Designing a nanobody against a Staphylococcaceae pyridoxal phosphate-dependent enzyme

A surface that mixes hydrophobic side chains with carboxylates poses a chemical problem: the first favor burial, while the second are costly to strip of water. The site on this target, a pyridoxal phosphate-dependent enzyme from Staphylococcaceae, presented both across its strands and adjoining loops. All structures and binding outcomes described here were computed, and none was measured.

Target sequence: MNRYITRGIANNLPNILQHQLWQLVSEREQEQTKDNTLVDYFHIFQFNTHRNQLYIKHKQERPAYVKTQKANINQPININKVYIIREDDVDLSYYIMLLPNEY

Starting nanobody (VHH): QVQLQESGGGLVQAGGSLRLSCAASGTSRSLGRMGWYRQAPGKEREFVAAIAFVMIANYADSVKGRFTISRDNAKNTVYLQMNSLKPEDTAVYYCAVRELGSRSPNPFDYWGQGTQVTVSS

A model of the two together, with the target as the first chain:
């Protein structure tokens, strides 16, 4: 399944963090499949700094899910939120990583 | 509620060109798949072209090489450039859209009212 990023992501989100977000999506969807839980196609990532450490809060809404972990990056970023959305179509299925202002 | 407004239809001689536009309003979300269908008198509505949010397009065989679909995501607008028009392209053309990340089993969630395209010989 193809993975796309927007220009906003390409220009503003470090590659190390992009890879981490993709890994979080893969891990969550494997958990949902293993538990026979309906897969939520919408992944919300929120970024917060606490004591000079960047954290990622990974959320879904249907069903409700939240998990927080340390980011794999030691530099500041100017982004507070990122979405990853799965789009299924008759002839095309893909993921897209994008900023809220691109949604 | 999403509202779709088609424009650009009309009368044209065979071999001519038209450009259809469809602007979506009333949505706070980005649109996923956007597309065009057409319906000629006495026939079923048929697929013409569609374009994904990521700009990947697909076309019905009958229009490949003559029609080009494009979109402007900032304006929530989809376009259909129709070249080398034939009398058999005469139909009402309908815009259709789907919200990005929709889990609906239908290819499209919302439909326009249609715009008439008439190609004379």
């Amino acid at each position: 399944m193809n993975r796309y990023i927007t220009r906003g992501i390409a220009n503003n989100l470090p590659n190390i963090l992009q890879h981490q977000l993709w890994q979080l999506v893969s891990e969550r969807e494997q958990e949902q499949t293993k538990d026979n839980t309906l897969v939520d196609y919408f992944h919300i990532f929120q970024f917060n700094t606490h004591r000079n450490q960047l954290y990622i809060k990974h959320k879904q809404e249907r069903p409700a899910y939240v998990k927080t972990q340390k980011a794999n990056i030691n530099q500041p970023i100017n982004i507070n939120k990122v979405y990853i959305i799965r789009e299924d179509d008759v002839d095309l299925s893909y993921y897209i990583m994008l900023l809220p202002n691109e949604y | 509620q999403v509202q779709l407004q088609e424009s650009g239809g009309g009368l044209v001689q065979a071999g001519g060109s038209l450009r259809l536009s469809c602007a979506a309003s009333g949505t706070s979300r980005s649109l996923g798949r956007m597309g065009w269908y057409r319906q000629a008198p006495g026939k079923e509505r048929e697929f013409v072209a569609a374009i994904a949010f990521v700009m990947i397009a697909n076309y019905a065989d009958s229009v490949k090489g003559r029609f080009t679909i494009s979109r402007d995501n900032a304006k929530n607008t989809v376009y259909l450039q129709m070249n080398s028009l034939k009398p058999e392209d005469t139909a009402v053309y309908y815009c259709a859209v789907r919200e990005l990340g929709s889990r609906s089993p239908n290819p499209f969630d919302y439909w326009g009212q249609g715009t008439q395209v008439t190609v004379s010989s």

Residues are numbered sequentially along each chain, not by an antibody scheme. In the starting model, the binder's CDR1 met target Tyr103, while CDR2 covered target Tyr4, Leu92, Tyr94 and Ile96. CDR3 lay across target Ile85 and Glu87, beside Asp88, Asp89, Val90 and Asp91. Each candidate was made from and compared with the working design, meaning the best one so far.

With R29I in place, the binder was predicted to fall far short of the starting design. Arg29 in CDR1 had both rested against target Tyr103 and hydrogen-bonded to it. An isoleucine side chain cannot make that bond, which may explain the loss, but the candidate could not be placed reliably on the target.

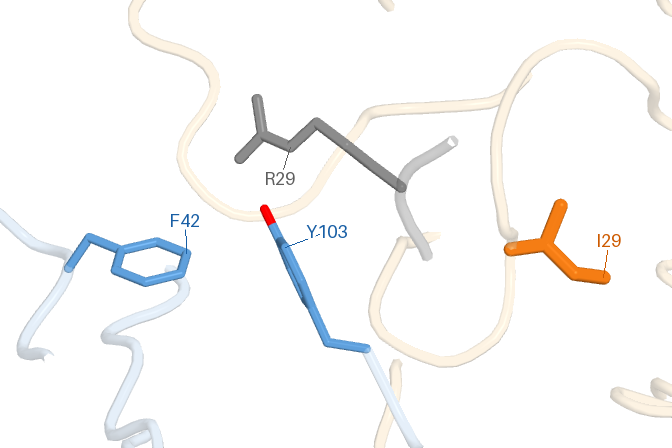
R29I laid onto the earlier design's pose, with the old side chain gray, the new one orange, and target Phe42 and Tyr103 blue. In every panel, a dashed line is a polar contact in that particular model; the text follows the consensus of the predictions, so the two can differ.

Predicted binding went up with E99L, and the edit was kept. Glu99 in CDR3 had only grazed target Glu87, and leucine found no lasting contact. Removing a negative charge near an acidic surface was the likely benefit. The gain came although binder Ser30 and Asn58 lost hydrogen bonds and binder Arg98 lost its salt bridge to target Glu87.

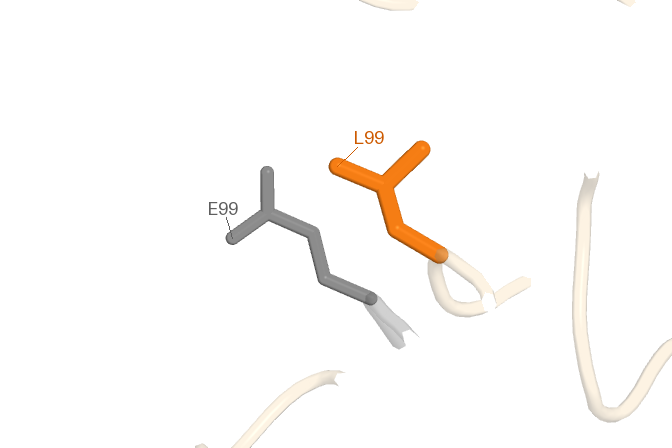
E99L, with no target residue near enough to be drawn.

Computed affinity after R33N improved, and this candidate became the working design. Both side chains at this CDR1 position lay against target Asp89, but arginine no longer made its original salt bridge there. With the smaller asparagine, binder Phe47 and Phe108 reached target Val90, and binder Asn58 hydrogen-bonded to that valine's backbone. Shedding bulk may have let the target loop settle closer.

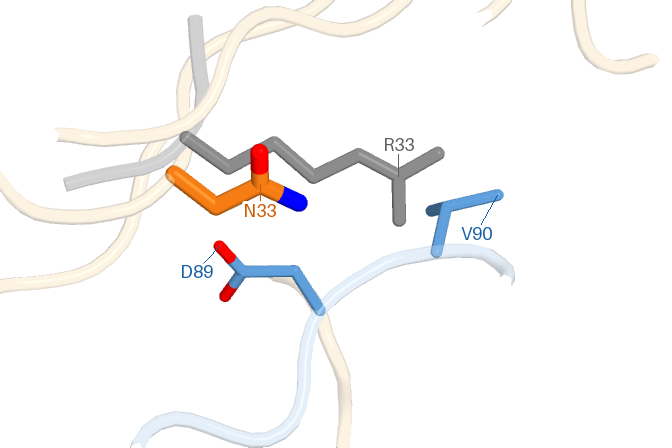
R33N beside target Asp89 and Val90.

Carrying S30P, A50G and V54I, the binder was predicted to underperform the working design badly. Proline in CDR1 traded serine's hydrogen bond to the backbone of target Glu102 for contact with target Tyr103. In CDR2, position 50 had no stable contact either way, and position 54 stayed on target Tyr4 and Tyr94. Binder Asn58 also lost its bond to target Val90. The missing hydrogen bonds were plausible causes, though no single edit could be blamed.

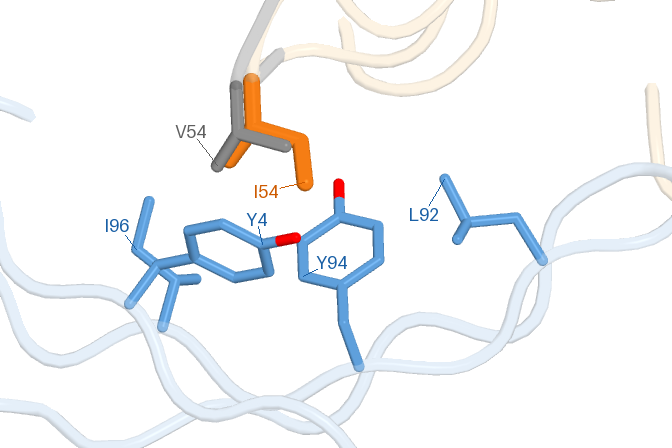
V54I among target Tyr4, Leu92, Tyr94 and Ile96.

Modelled binding stayed about level with L99Q, so leucine remained. Both residues only brushed target Glu87. That polar glutamine served as well suggested that the earlier gain at this CDR3 position came from losing the charge rather than adding hydrophobicity.

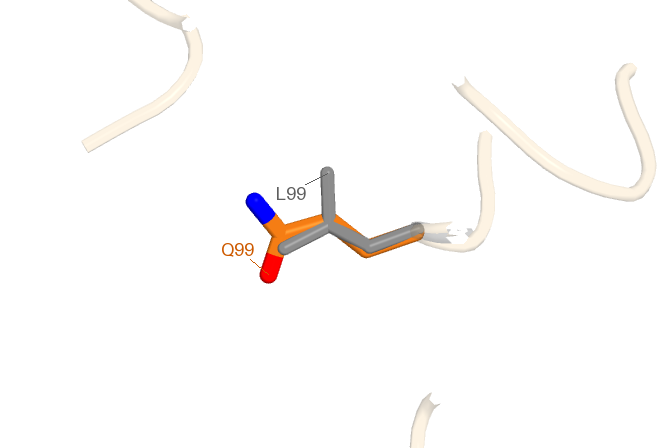
L99Q, with no target residue within drawing distance.

Expected affinity after G101V was sharply reduced. Valine kept the backbone hydrogen bond from this CDR3 position to target Glu87 and added contact with target Ile85. However, binder Asn58 let go of target Val90, and binder Arg103 no longer packed against target Arg62. A branched residue replacing flexible glycine may have strained the loop and shifted the binder.

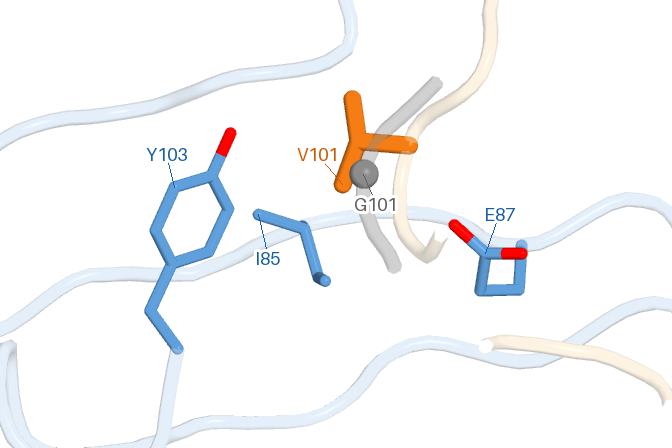
G101V with target Ile85, Glu87 and Tyr103.

With R103P, the binder roughly matched the working design in predicted binding, and the edit was not adopted. Arg103 in CDR3 had formed a salt bridge with target Asp40 while lying against the like-charged target Arg62. Proline kept only the Arg62 contact, so the loss of an attraction and a repulsion may have cancelled out.

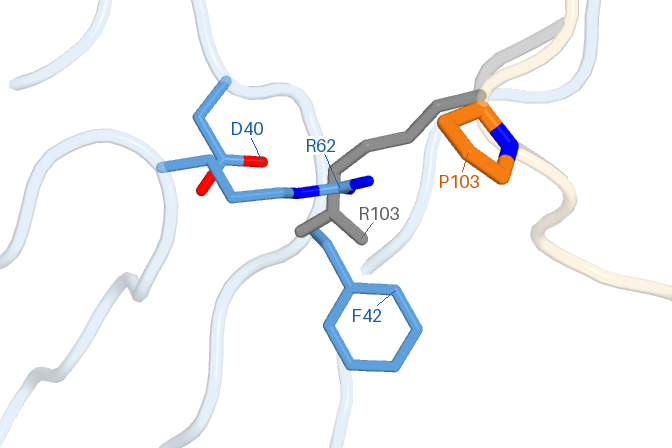
R103P near target Asp40, Phe42 and Arg62.

Predicted binding dropped steeply with L100Y. Leu100 in CDR3 had nestled against target Ile85 and Glu87, whereas the tyrosine candidate gave no trustworthy bound arrangement. A larger, rigid ring ending in a hydroxyl perhaps did not fit that space.

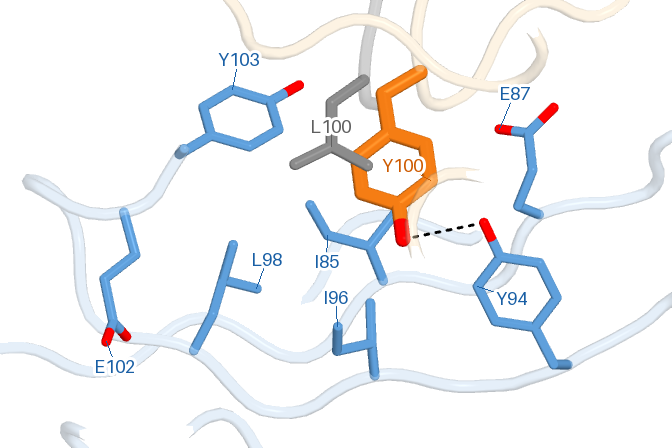
L100Y amid target residues including Ile85, Glu87, Ile96 and Tyr103.

Computed affinity after L100F, G101L and F108W, all in CDR3, was greatly reduced. Phe100 added target Tyr103 to leucine's contacts, and Leu101 reached target Phe42, Ile85 and Tyr103. Yet Trp108 lost phenylalanine's hold on target Val90, binder Phe47 left that valine too, and binder Arg29 stopped packing against target Tyr103. The combined bulk seemed to buy local contacts at the expense of others.

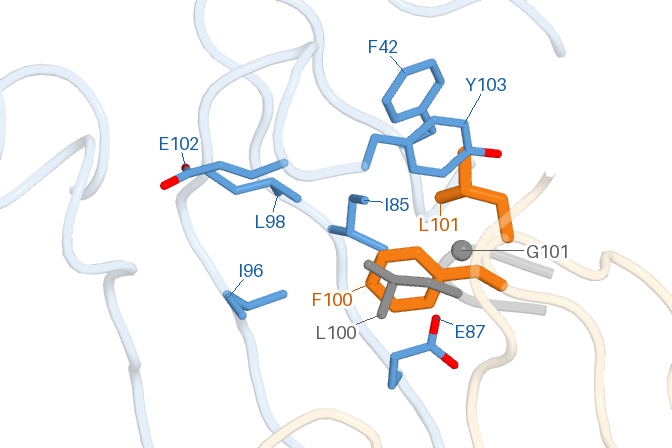
L100F and G101L with target residues including Phe42, Ile85, Glu87 and Tyr103.

With S28T, N33R and L99E in place, the binder was predicted to trail the working design by a wide margin. Position 28 in CDR1 made no sustained contact before or after, and the other edits reversed both earlier gains. Arg33 formed a salt bridge with target Asp91, but binder Phe47 and Asn58 lost target Val90, and Glu99 again put a negative charge near target Glu87. This fitted the earlier explanations without separating them.

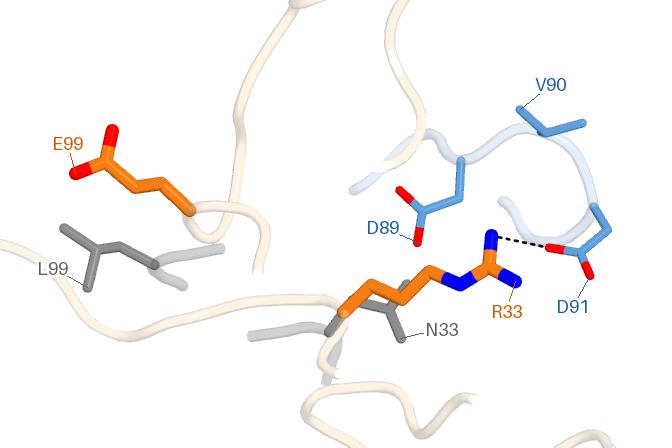
N33R and L99E with target Asp89, Val90 and Asp91.

Modelled binding rose with N33G, V54I and R98K, and all three were carried forward. Arg98 in CDR3 had merely skimmed target Glu87, Asp88 and Asp89, whereas lysine hydrogen-bonded to the Asp88 backbone and formed a salt bridge with Asp89. Gly33 gave up most of asparagine's contact with Asp89, possibly making room for the lysine. Ile54 covered target Tyr4 and Tyr94 as valine had. The candidate did not show which edit mattered most.

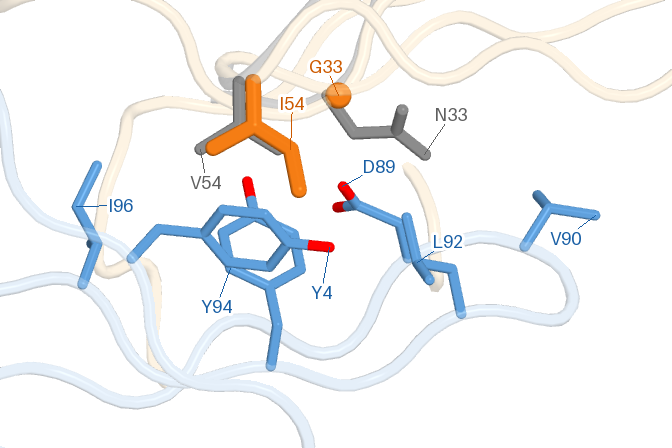
V54I and N33G with target residues including Tyr4, Asp89, Val90 and Tyr94.

Predicted affinity after F108L was essentially unchanged, and phenylalanine stayed. Leucine at this CDR3 position lost contact with target Val90, while binder Ser30 gained contact with target Tyr103. Either the ring contributed little or the new contact compensated.

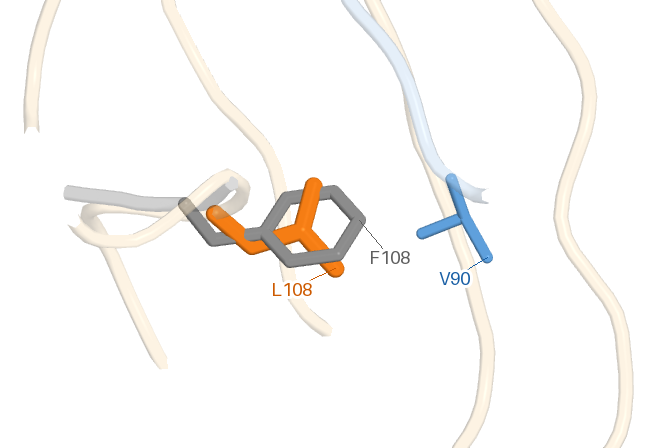
F108L beside target Val90.

With G101L alone, the binder was predicted to underperform the working design. Leucine kept the backbone bond to target Glu87 and added contacts with target Phe42, Ile85 and Tyr103. Binder Arg103 gained contacts too, including a salt bridge with target Glu61. These additions did not explain the decline, but as with valine, the loop may have needed glycine's small size or backbone freedom.

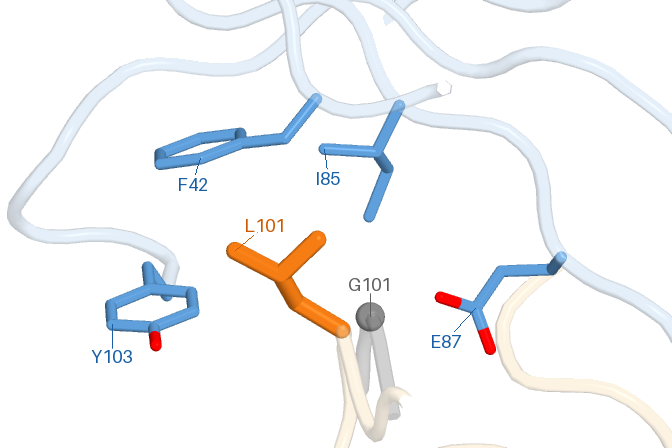
G101L with target Phe42, Ile85, Glu87 and Tyr103.

Computed binding fell a long way with I54T. Threonine in CDR2 still touched target Tyr4 and Tyr94, so the partners were the same. It probably offered their rings too little nonpolar surface while burying a hydroxyl that was better off in water.

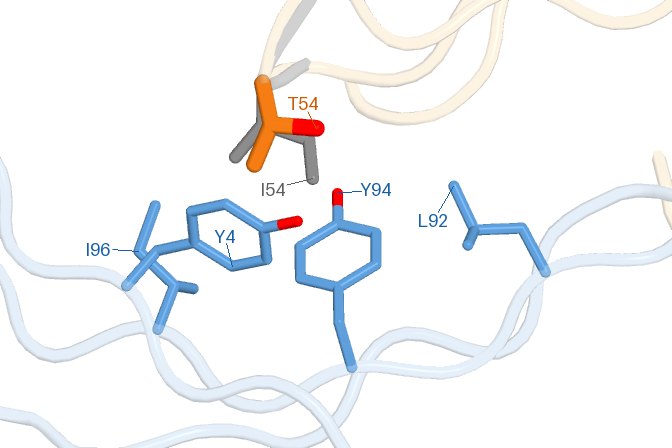
I54T among target Tyr4, Leu92, Tyr94 and Ile96.

Expected affinity after G32W, F53L and R103S was much lower. Binder Gly32 and Arg103 had made only glancing contact with target Glu87 and Phe42, respectively, while Phe53 in CDR2 had rested on target Ile96. No dependable complex emerged, so crowding by tryptophan and loss of the phenyl ring both remained possible causes.

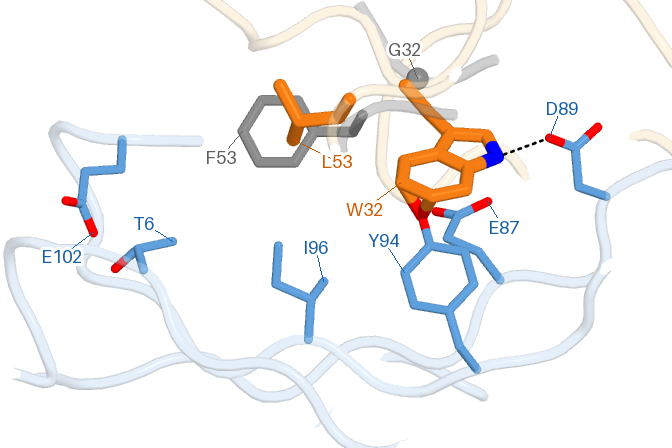
G32W and F53L with target residues including Glu87, Asp89, Tyr94 and Ile96.

With I54V, the binder was predicted to perform about as well as the working design, and isoleucine was retained. Both side chains lay against target Tyr4 and Tyr94. Valine has nearly threonine's shape, which pointed to polarity as threonine's problem. The tie also suggested that the gain accompanying V54I had come from N33G, R98K or both.

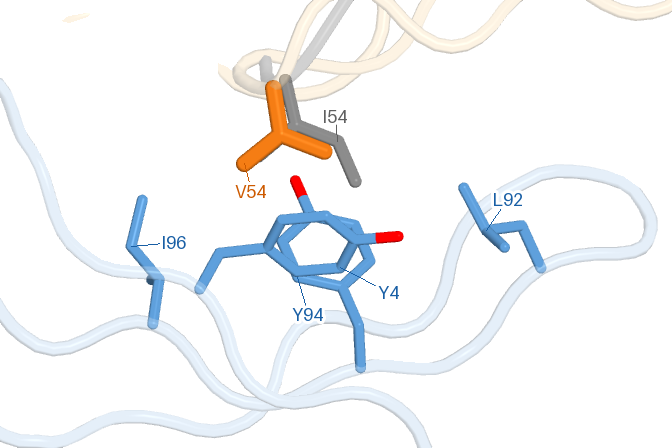
I54V among target Tyr4, Leu92, Tyr94 and Ile96.

The best design overall carried R33G, V54I, R98K and E99L relative to the start. It was predicted to bind far better than the starting nanobody, and its interface was modelled with confidence.

Final sequence: QVQLQESGGGLVQAGGSLRLSCAASGTSRSLGGMGWYRQAPGKEREFVAAIAFIMIANYADSVKGRFTISRDNAKNTVYLQMNSLKPEDTAVYYCAVKLLGSRSPNPFDYWGQGTQVTVSS

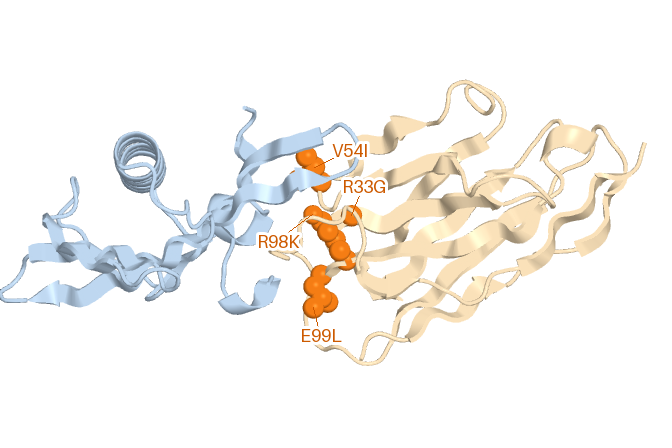
The final complex, with the target pale blue, the binder pale orange and the side chains that differ from the start as orange spheres.

The predictions favored a binder that covered the target's strands with nonpolar side chains: Phe53 on target Ile96, isoleucine or valine at 54 on target Tyr4 and Tyr94, Ile56 on target Leu92, and Leu100 on target Ile85. They also favored keeping Arg29 against target Tyr103, and Gly101 with its backbone bonded to target Glu87. Near the acidic stretch, the preferred combination was a small residue at binder position 33, an uncharged one at 99, and Lys98 paired with target Asp89, while binder Phe47 and Asn58 held target Val90. Binder positions 103 and 108 each tolerated the one substitution tested alone. The predictions argued against glutamate at 99, arginine at 33, a polar residue at 54 and added bulk at 100 or 101, even where that bulk made new contacts.